Designing a minibinder against a Streptomycetaceae response regulator

The starting design was a 92-residue minibinder with three helices and a long acidic loop, lying across a largely helical surface of its target, a DNA-binding response regulator from Streptomycetaceae. Every structure and binding outcome described here was predicted by computation, and none was measured.

Target sequence: MQSATLHRVPHEGAAAPPAPQPAVGLLAPEEQRLLLLLADGLPLDAIARRLCTSSRTLRRRIRVLCDRIGVRTPLQAAVWAARRGLI

Starting design: MEENAEKKLNKKELERRFDELEPELDKWMEEYLFPDDDDDDDEDDDEDDDDDDTAEYLARWQQSGDYARFRRKRRELFKLLRELRELEEEED

The predicted pose of the binder on its target:
């Protein structure tokens, strides 16, 4: 009932799977690699080249990751992962 | 069991040093690694020609004194995190 009333248009249910959202508390391998490179201090362009992606996509992935973990900055995301032993 | 009190003091001091280091690294990382807030002008044509030589790019950047200082502080930060994690494991 509520979903029908609000039908926040977000849930078509058939489109691609929900946003790439790994299980809470886990990092996808690409996210782990990204955080390792960030912690290493590589410039964003160098990281994007190593991951075969664009800097714009990389920034978006970083923002999504930070939002999912609940941190505000990319450094805090790397710290978060390091505290859990993920990197 | 009084040794746990000493470990708590050590952990608190490590966390304090971490809190001093993190903001500097965070600010540096945002200003150095993400200098552009590309948030509107999306007509950005990547007309650039990149040599995928990450090592060469790194070498140029690493010759900067700011990078050497950043690496040293980064190393210290993750060393502190490792020590903090070990202390927490001993507490259970």
């Amino acid at each position: 009932m509520q979903s029908a009333t609000l039908h926040r248009v977000p849930h078509e249910g058939a489109a691609a799977p929900p946003a790439p959202q790994p299980a809470v508390g886990l990092l996808a391998p690409e996210e782990q690699r990204l955080l390792l490179l960030l912690a290493d201090g590589l410039p964003l362009d160098a990281i994007a080249r190593r991951l075969c992606t664009s800097s714009r996509t990389l920034r978006r992935r970083i923002r999504v990751l930070c939002d999912r973990i609940g941190v505000r900055t990319p450094l805090q995301a790397a710290v978060w992962a390091a505290r859990r032993g993920l990197i | 069991m009084e040794e746990n009190a000493e470990k708590k003091l050590n952990k608190k001091e490590l966390e304090r040093r971490f809190d001093e280091l993190e903001p500097e690294l965070d600010k540096w990382m945002e200003e150095y690694l993400f200098p552009d807030d590309d948030d509107d002008d999306d007509e950005d044509d990547d007309e650039d020609d990149d040599d995928d030589d990450t090592a060469e790019y790194l070498a140029r950047w690493q010759q900067s004194g700011d990078y050497a200082r950043f690496r040293r502080k980064r190393r210290e930060l993750f060393k502190l995190l490792r020590e903090l994690r070990e202390l927490e494991e001993e507490e259970d």

The binder's first helix set Leu25, Asp26 and Met29 against the target's Leu75, with Asp26 also hydrogen bonding to Thr73. Just beyond it, Phe34 lay against the target's Leu44, Ile62 and Pro74. The second helix covered the target's Pro43, while the third ran from the target's Gly41 to Val79 and Arg83. Acidic loop residues paired with the target's Arg49 and Arg59. A script chose the replacements, making each variant from the best design so far, the current lead.

The first variant changed tyrosine 32 to asparagine and threonine 54 to phenylalanine, and predicted binding was stronger. Position 32 made no lasting contact in either form. In the second helix, Thr54 had only grazed the target's Arg49, whereas Phe54 lay against Asp45, Ala46 and Arg49. The binder's Asp51 also gained a salt bridge to Arg49, and Tyr67 a hydrogen bond to the target's Asp40 backbone. The added ring surface was a plausible cause, though the replacements were not tested separately. Both were carried forward.

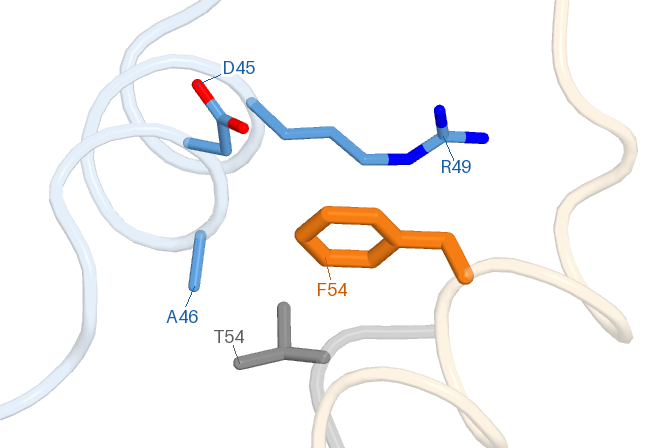
Threonine 54 to phenylalanine beside the target's Asp45, Ala46 and Arg49, with the old side chain gray, the new one orange and target residues blue. Here and below, any dashes link polar atoms that lie close in one sampled model; the text goes by what most predictions agree on, which may be fewer bonds.

Changing tryptophan 61 to tyrosine together with arginine 85 to methionine was predicted to be beneficial. Like the tryptophan, Tyr61 rested on the target's Pro43 and hydrogen bonded to the Gly41 backbone. Met85, in the third helix, gave up a hydrogen bond to the target's Ala82 backbone but stayed against Arg83, perhaps easing repulsion between two positive charges. The binder's Arg71 gained a salt bridge to the target's Asp40. This variant became the current lead.

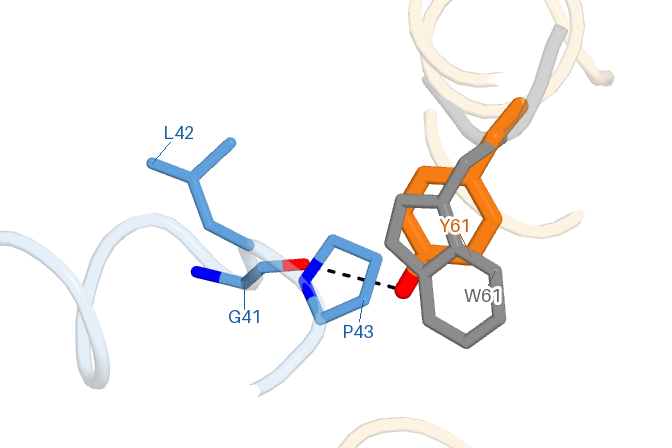
Tryptophan 61 to tyrosine, with the target's Gly41, Leu42 and Pro43.

With tyrosine 67 to lysine and glutamate 88 to arginine, the binder was far less likely to bind, by the model. No reliable placement on the target emerged. Tyr67 had covered the target's Gly41 and bonded to the Asp40 backbone, a combination a flexible lysine would struggle to reproduce. Glu88 had been near the target's Arg83, where another arginine could be repelled. The pair was discarded.

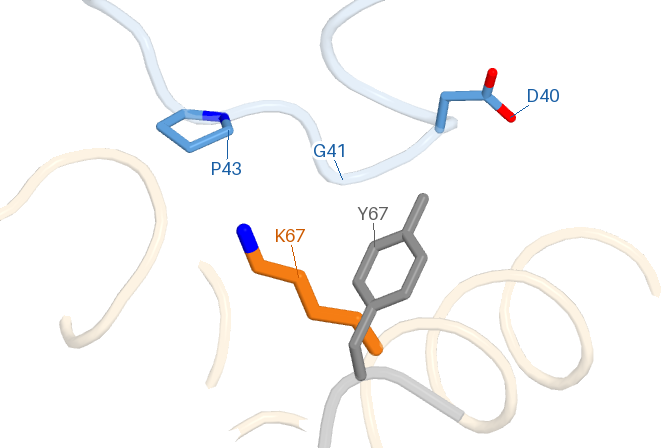
Tyrosine 67 to lysine, laid onto the earlier pose near the target's Asp40, Gly41 and Pro43.

Leucine 58 to tyrosine, made alone, weakened predicted binding. Leu58 had sat against the target's Pro43 and Ala46, and the tyrosine kept both while reaching Leu42 as well. Extra contact therefore did not mean a better design. The bulkier, more polar ring may have fitted less comfortably, but the contacts did not show why. Leucine stayed.

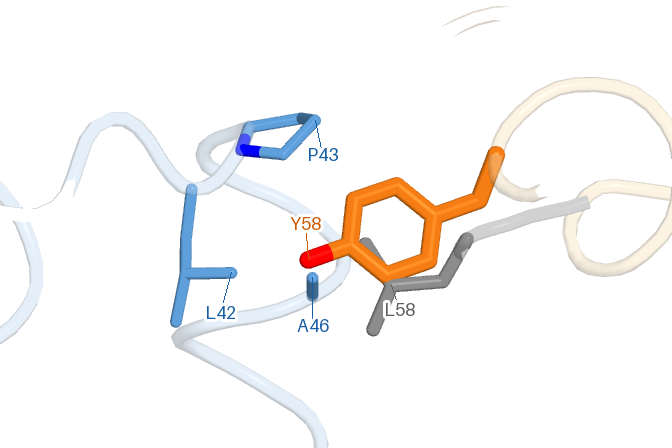
Leucine 58 to tyrosine, with the target's Leu42, Pro43 and Ala46.

The pairing of proline 35 to tryptophan with tyrosine 61 to glutamine was predicted to be deleterious. In the loop, Trp35 leaned on the target's Arg59 and Pro74, where the proline had only brushed Arg59. Gln61, however, lost both the packing on the target's Pro43 and the bond to Gly41, and the binder shifted. Losing the aromatic ring may have outweighed the new loop contacts, although removing a rigid proline could also have been costly. Neither was kept.

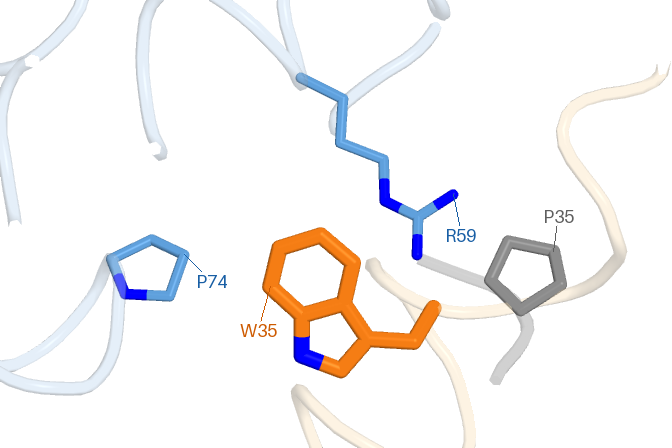
Proline 35 to tryptophan, with the target's Arg59 and Pro74.

Predicted binding was also weaker after changing phenylalanine 54 to tyrosine and phenylalanine 70 to isoleucine. The binder moved, and Tyr54 met the target's Leu44 in place of Asp45, Ala46 and Arg49. Ile70, in the third helix, lost the phenylalanine's contact with the target's Gly41. Glycine leaves its backbone exposed, which a flat ring can cover more readily than a branched chain. Either replacement could have caused the shift, and the current lead stood.

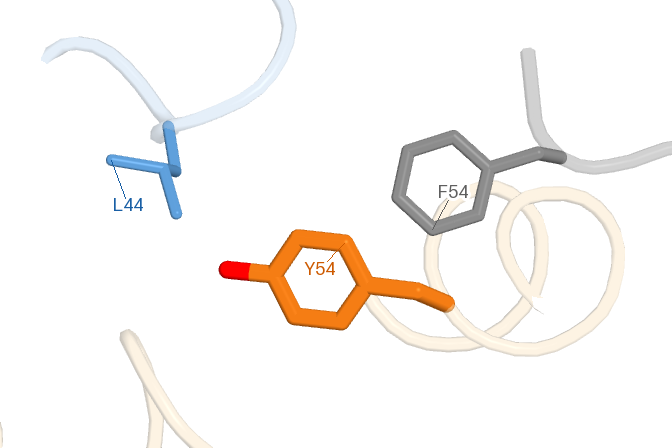
Phenylalanine 54 to tyrosine, with the target's Leu44.

A variant carrying leucine 58 to proline and phenylalanine 70 to leucine was less likely to bind, by the model, and was set aside. Pro58 left the target's Pro43 and Ala46 and only skimmed Asp45, while Leu70 lost touch with Gly41. The binder again changed position. Proline lacks the backbone hydrogen needed within a helix, so it may have distorted the second helix as well as removing packing.

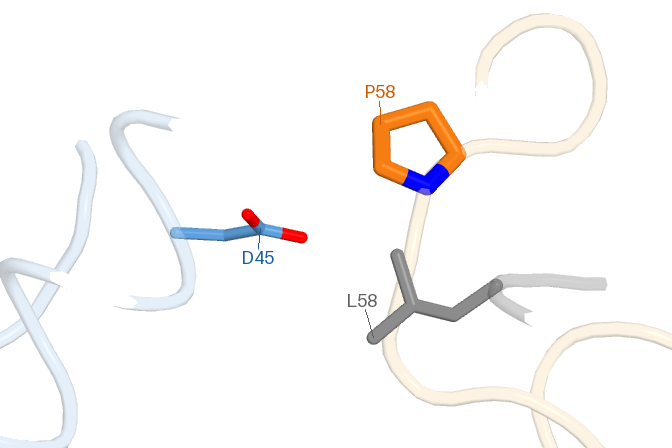
Leucine 58 to proline, with the target's Asp45.

Leucine 33 to tyrosine, combined with phenylalanine 78 to valine, was predicted to be neutral. At the end of the first helix, Leu33 had touched the target's Gly41 and shared a backbone hydrogen bond with Leu44. Tyr33 instead packed against Leu38, Leu44 and Ile47 and bonded to the backbones of Leu38 and Leu42. Val78 lost the phenylalanine's hold on the target's Ala78, Val79 and Ala82. A gain and a loss may have cancelled, and the variant was not adopted.

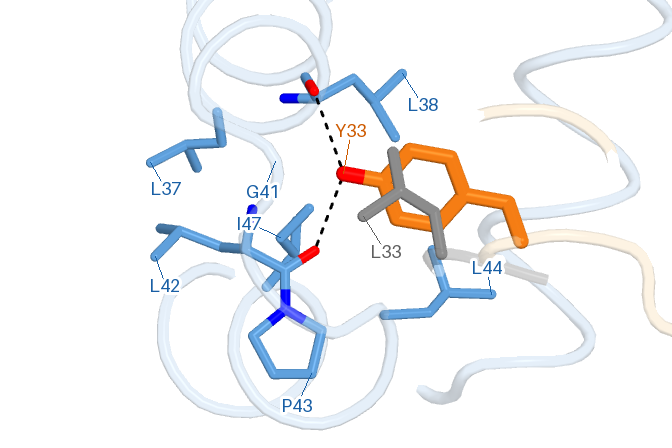
Leucine 33 to tyrosine, among target residues including Leu38, Leu42, Leu44 and Ile47.

Aspartate 49 to proline and arginine 71 to phenylalanine together gave weaker predicted binding. The loop aspartate had only glanced off the target's Arg49, and the proline made no lasting contact. Phe71 traded the salt bridge to the target's Asp40 for packing on Gly41. The binder shifted and Tyr61 lost its bond to Gly41, suggesting that the charge pair may have helped hold it in place. Both replacements were dropped.

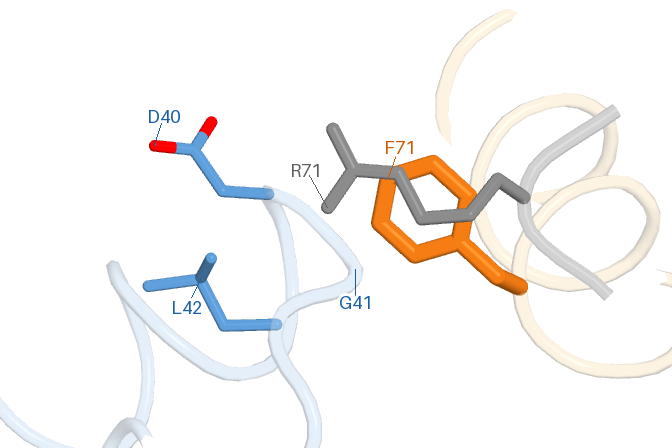
Arginine 71 to phenylalanine, with the target's Asp40, Gly41 and Leu42.

When aspartate 26 to asparagine accompanied leucine 58 to glutamine, the effect was predicted to be deleterious. Asn26 preserved the aspartate's contacts with the target's Thr73 and Leu75. Gln58 lost the target's Pro43 and hardly reached Ala46, and the bond from Tyr61 to Gly41 disappeared. A polar amide on this nonpolar patch was the likelier cause, though not an isolated one. The current lead was unchanged.

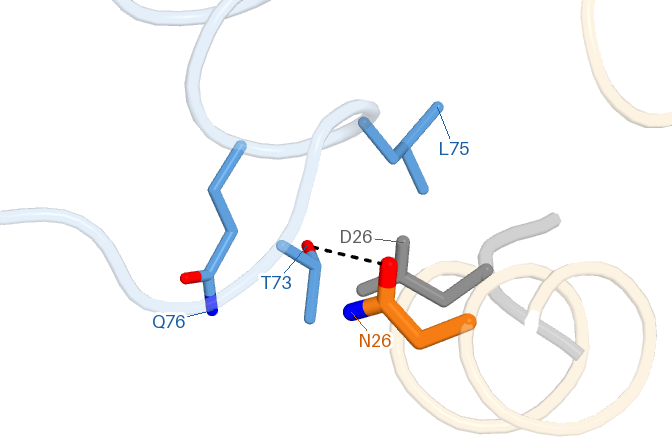
Aspartate 26 to asparagine, with the target's Thr73, Leu75 and Gln76.

Glutamate 47 to alanine left predicted binding about the same. Neither side chain at this loop position held on to the target, so that particular charge appeared dispensable. The replacement was not carried forward.

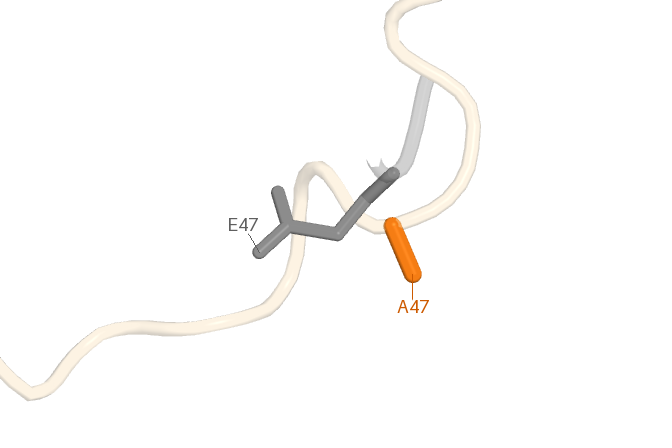
Glutamate 47 to alanine, with no target residue close enough to be drawn.

Aspartate 39 to tryptophan with tyrosine 67 to lysine made predicted binding far weaker, and the variant was discarded. The model could not place it with confidence. Asp39, in the loop, had no stable contact to lose, whereas Tyr67 had engaged the target's Asp40 and Gly41. Two variants sharing Lys67 had now behaved alike, which pointed to the lysine without proving it responsible.

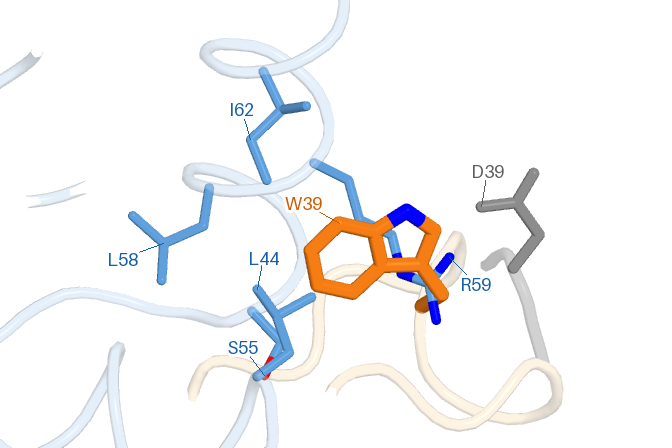
Aspartate 39 to tryptophan, laid onto the earlier pose near target residues including Leu44, Arg59 and Ile62.

The single replacement of leucine 33 to valine was predicted to be strongly beneficial. Val33 kept the contact with the target's Gly41 and the backbone hydrogen bond with Leu44, and added packing on Leu42. The binder's Tyr57 also settled onto the target's Pro43. The shorter side chain may have let the binder sit more snugly against this loop, though these modest changes did not fully explain so large an effect. This variant became the current lead.

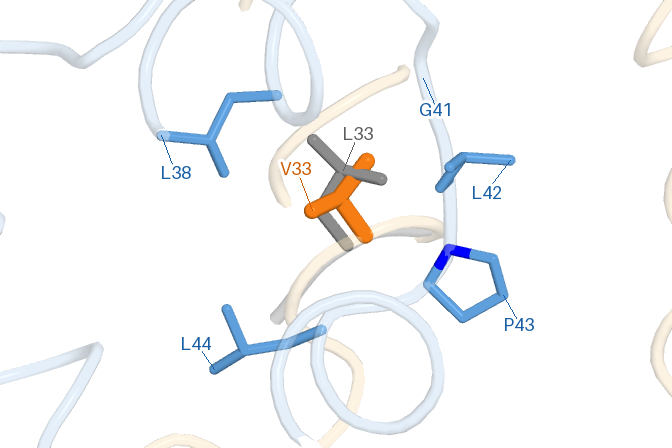
Leucine 33 to valine, with the target's Leu38, Gly41, Leu42, Pro43 and Leu44.

After aspartate 26 to glutamate and aspartate 46 to alanine, the binder was about as likely to bind, by the model. The longer Glu26 retained the contacts with the target's Thr73 and Leu75 and added a hydrogen bond to Gln76, while loop position 46 stayed disengaged. An exposed hydrogen bond competes with water and may have added little. Neither replacement was retained.

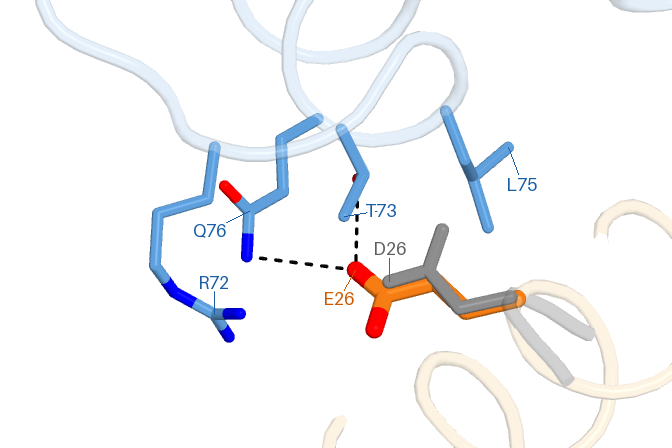
Aspartate 26 to glutamate, with the target's Arg72, Thr73, Leu75 and Gln76.

Predicted binding weakened with tyrosine 67 to glutamine and phenylalanine 78 to tyrosine. Gln67 still touched the target's Gly41 and bonded to the Asp40 backbone. Tyr78 kept the target's Ala82 but lost Ala78 and Val79, perhaps because its hydroxyl suited that nonpolar surface poorly. The missing ring at position 67 could also have mattered. The pair was not kept.

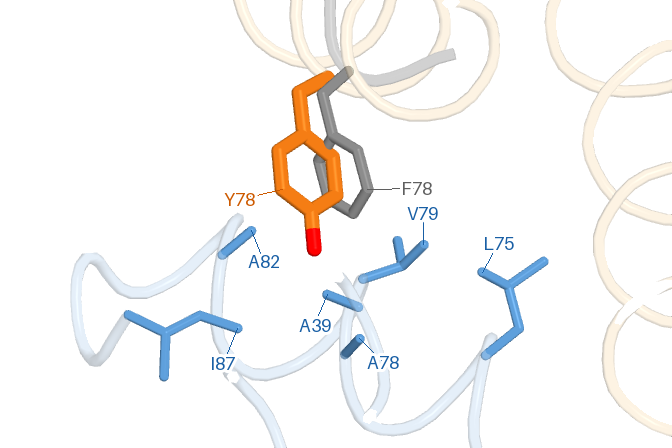
Phenylalanine 78 to tyrosine, among target residues including Ala78, Val79 and Ala82.

Changing tryptophan 28 to tyrosine and proline 35 to isoleucine was predicted to be deleterious. Either aromatic at position 28, in the first helix, only grazed the target's Gly41, and Ile35 gained a backbone hydrogen bond to the target's Arg59. These contacts did not account for the decline, although both variants lacking Pro35 might have suffered from a looser loop. The current lead stood.

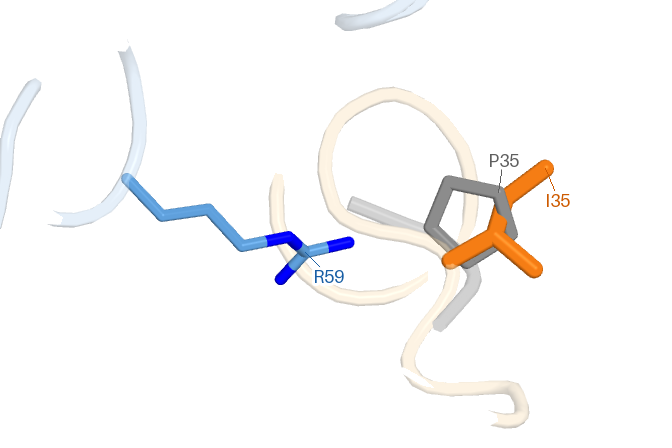
Proline 35 to isoleucine, with the target's Arg59.

The best design overall was thus the Val33 variant, which also carried Asn32, Phe54, Tyr61 and Met85. Its predicted binding was far stronger than that of the start, and its interface was modelled with confidence.

Final design: MEENAEKKLNKKELERRFDELEPELDKWMEENVFPDDDDDDDEDDDEDDDDDDFAEYLARYQQSGDYARFRRKRRELFKLLRELMELEEEED

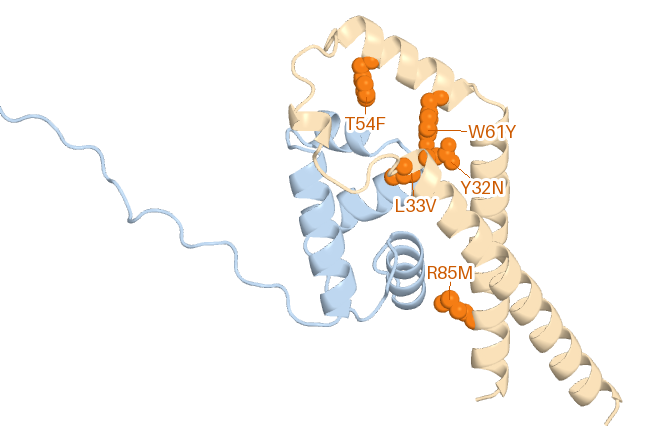
The whole final complex, with the target pale blue, the binder pale orange and side chains that differ from the start as orange spheres.

The predictions favored close coverage of the target's stretch from Asp40 to Ala46. On the binder, that meant a compact valine at position 33, leucine at 58, and aromatic rings at 54, 61, 67 and 70, with Tyr61 and Tyr67 also bonding to exposed backbone. Only positions 33 and 58 among these were tested alone, so the other preferences were less certain. Met29, Phe34, Phe78 and Leu81 covered the target's nonpolar surface around Leu38, Leu75 and Val79, while either aspartate or glutamate served at 26, beside the target's Thr73. In the final model, binder arginine met the target's Asp40, and acidic side chains met its Arg49, Arg59 and Arg83.

Above all, the predictions argued against lysine at binder position 67. They also disfavored tyrosine, proline or glutamine at 58, and variants that gave up Pro35, Arg71 or the rings at 61 and 70. Trimming acidic loop residues at 46 and 47 made little predicted difference, and added contacts alone did not guarantee stronger predicted binding.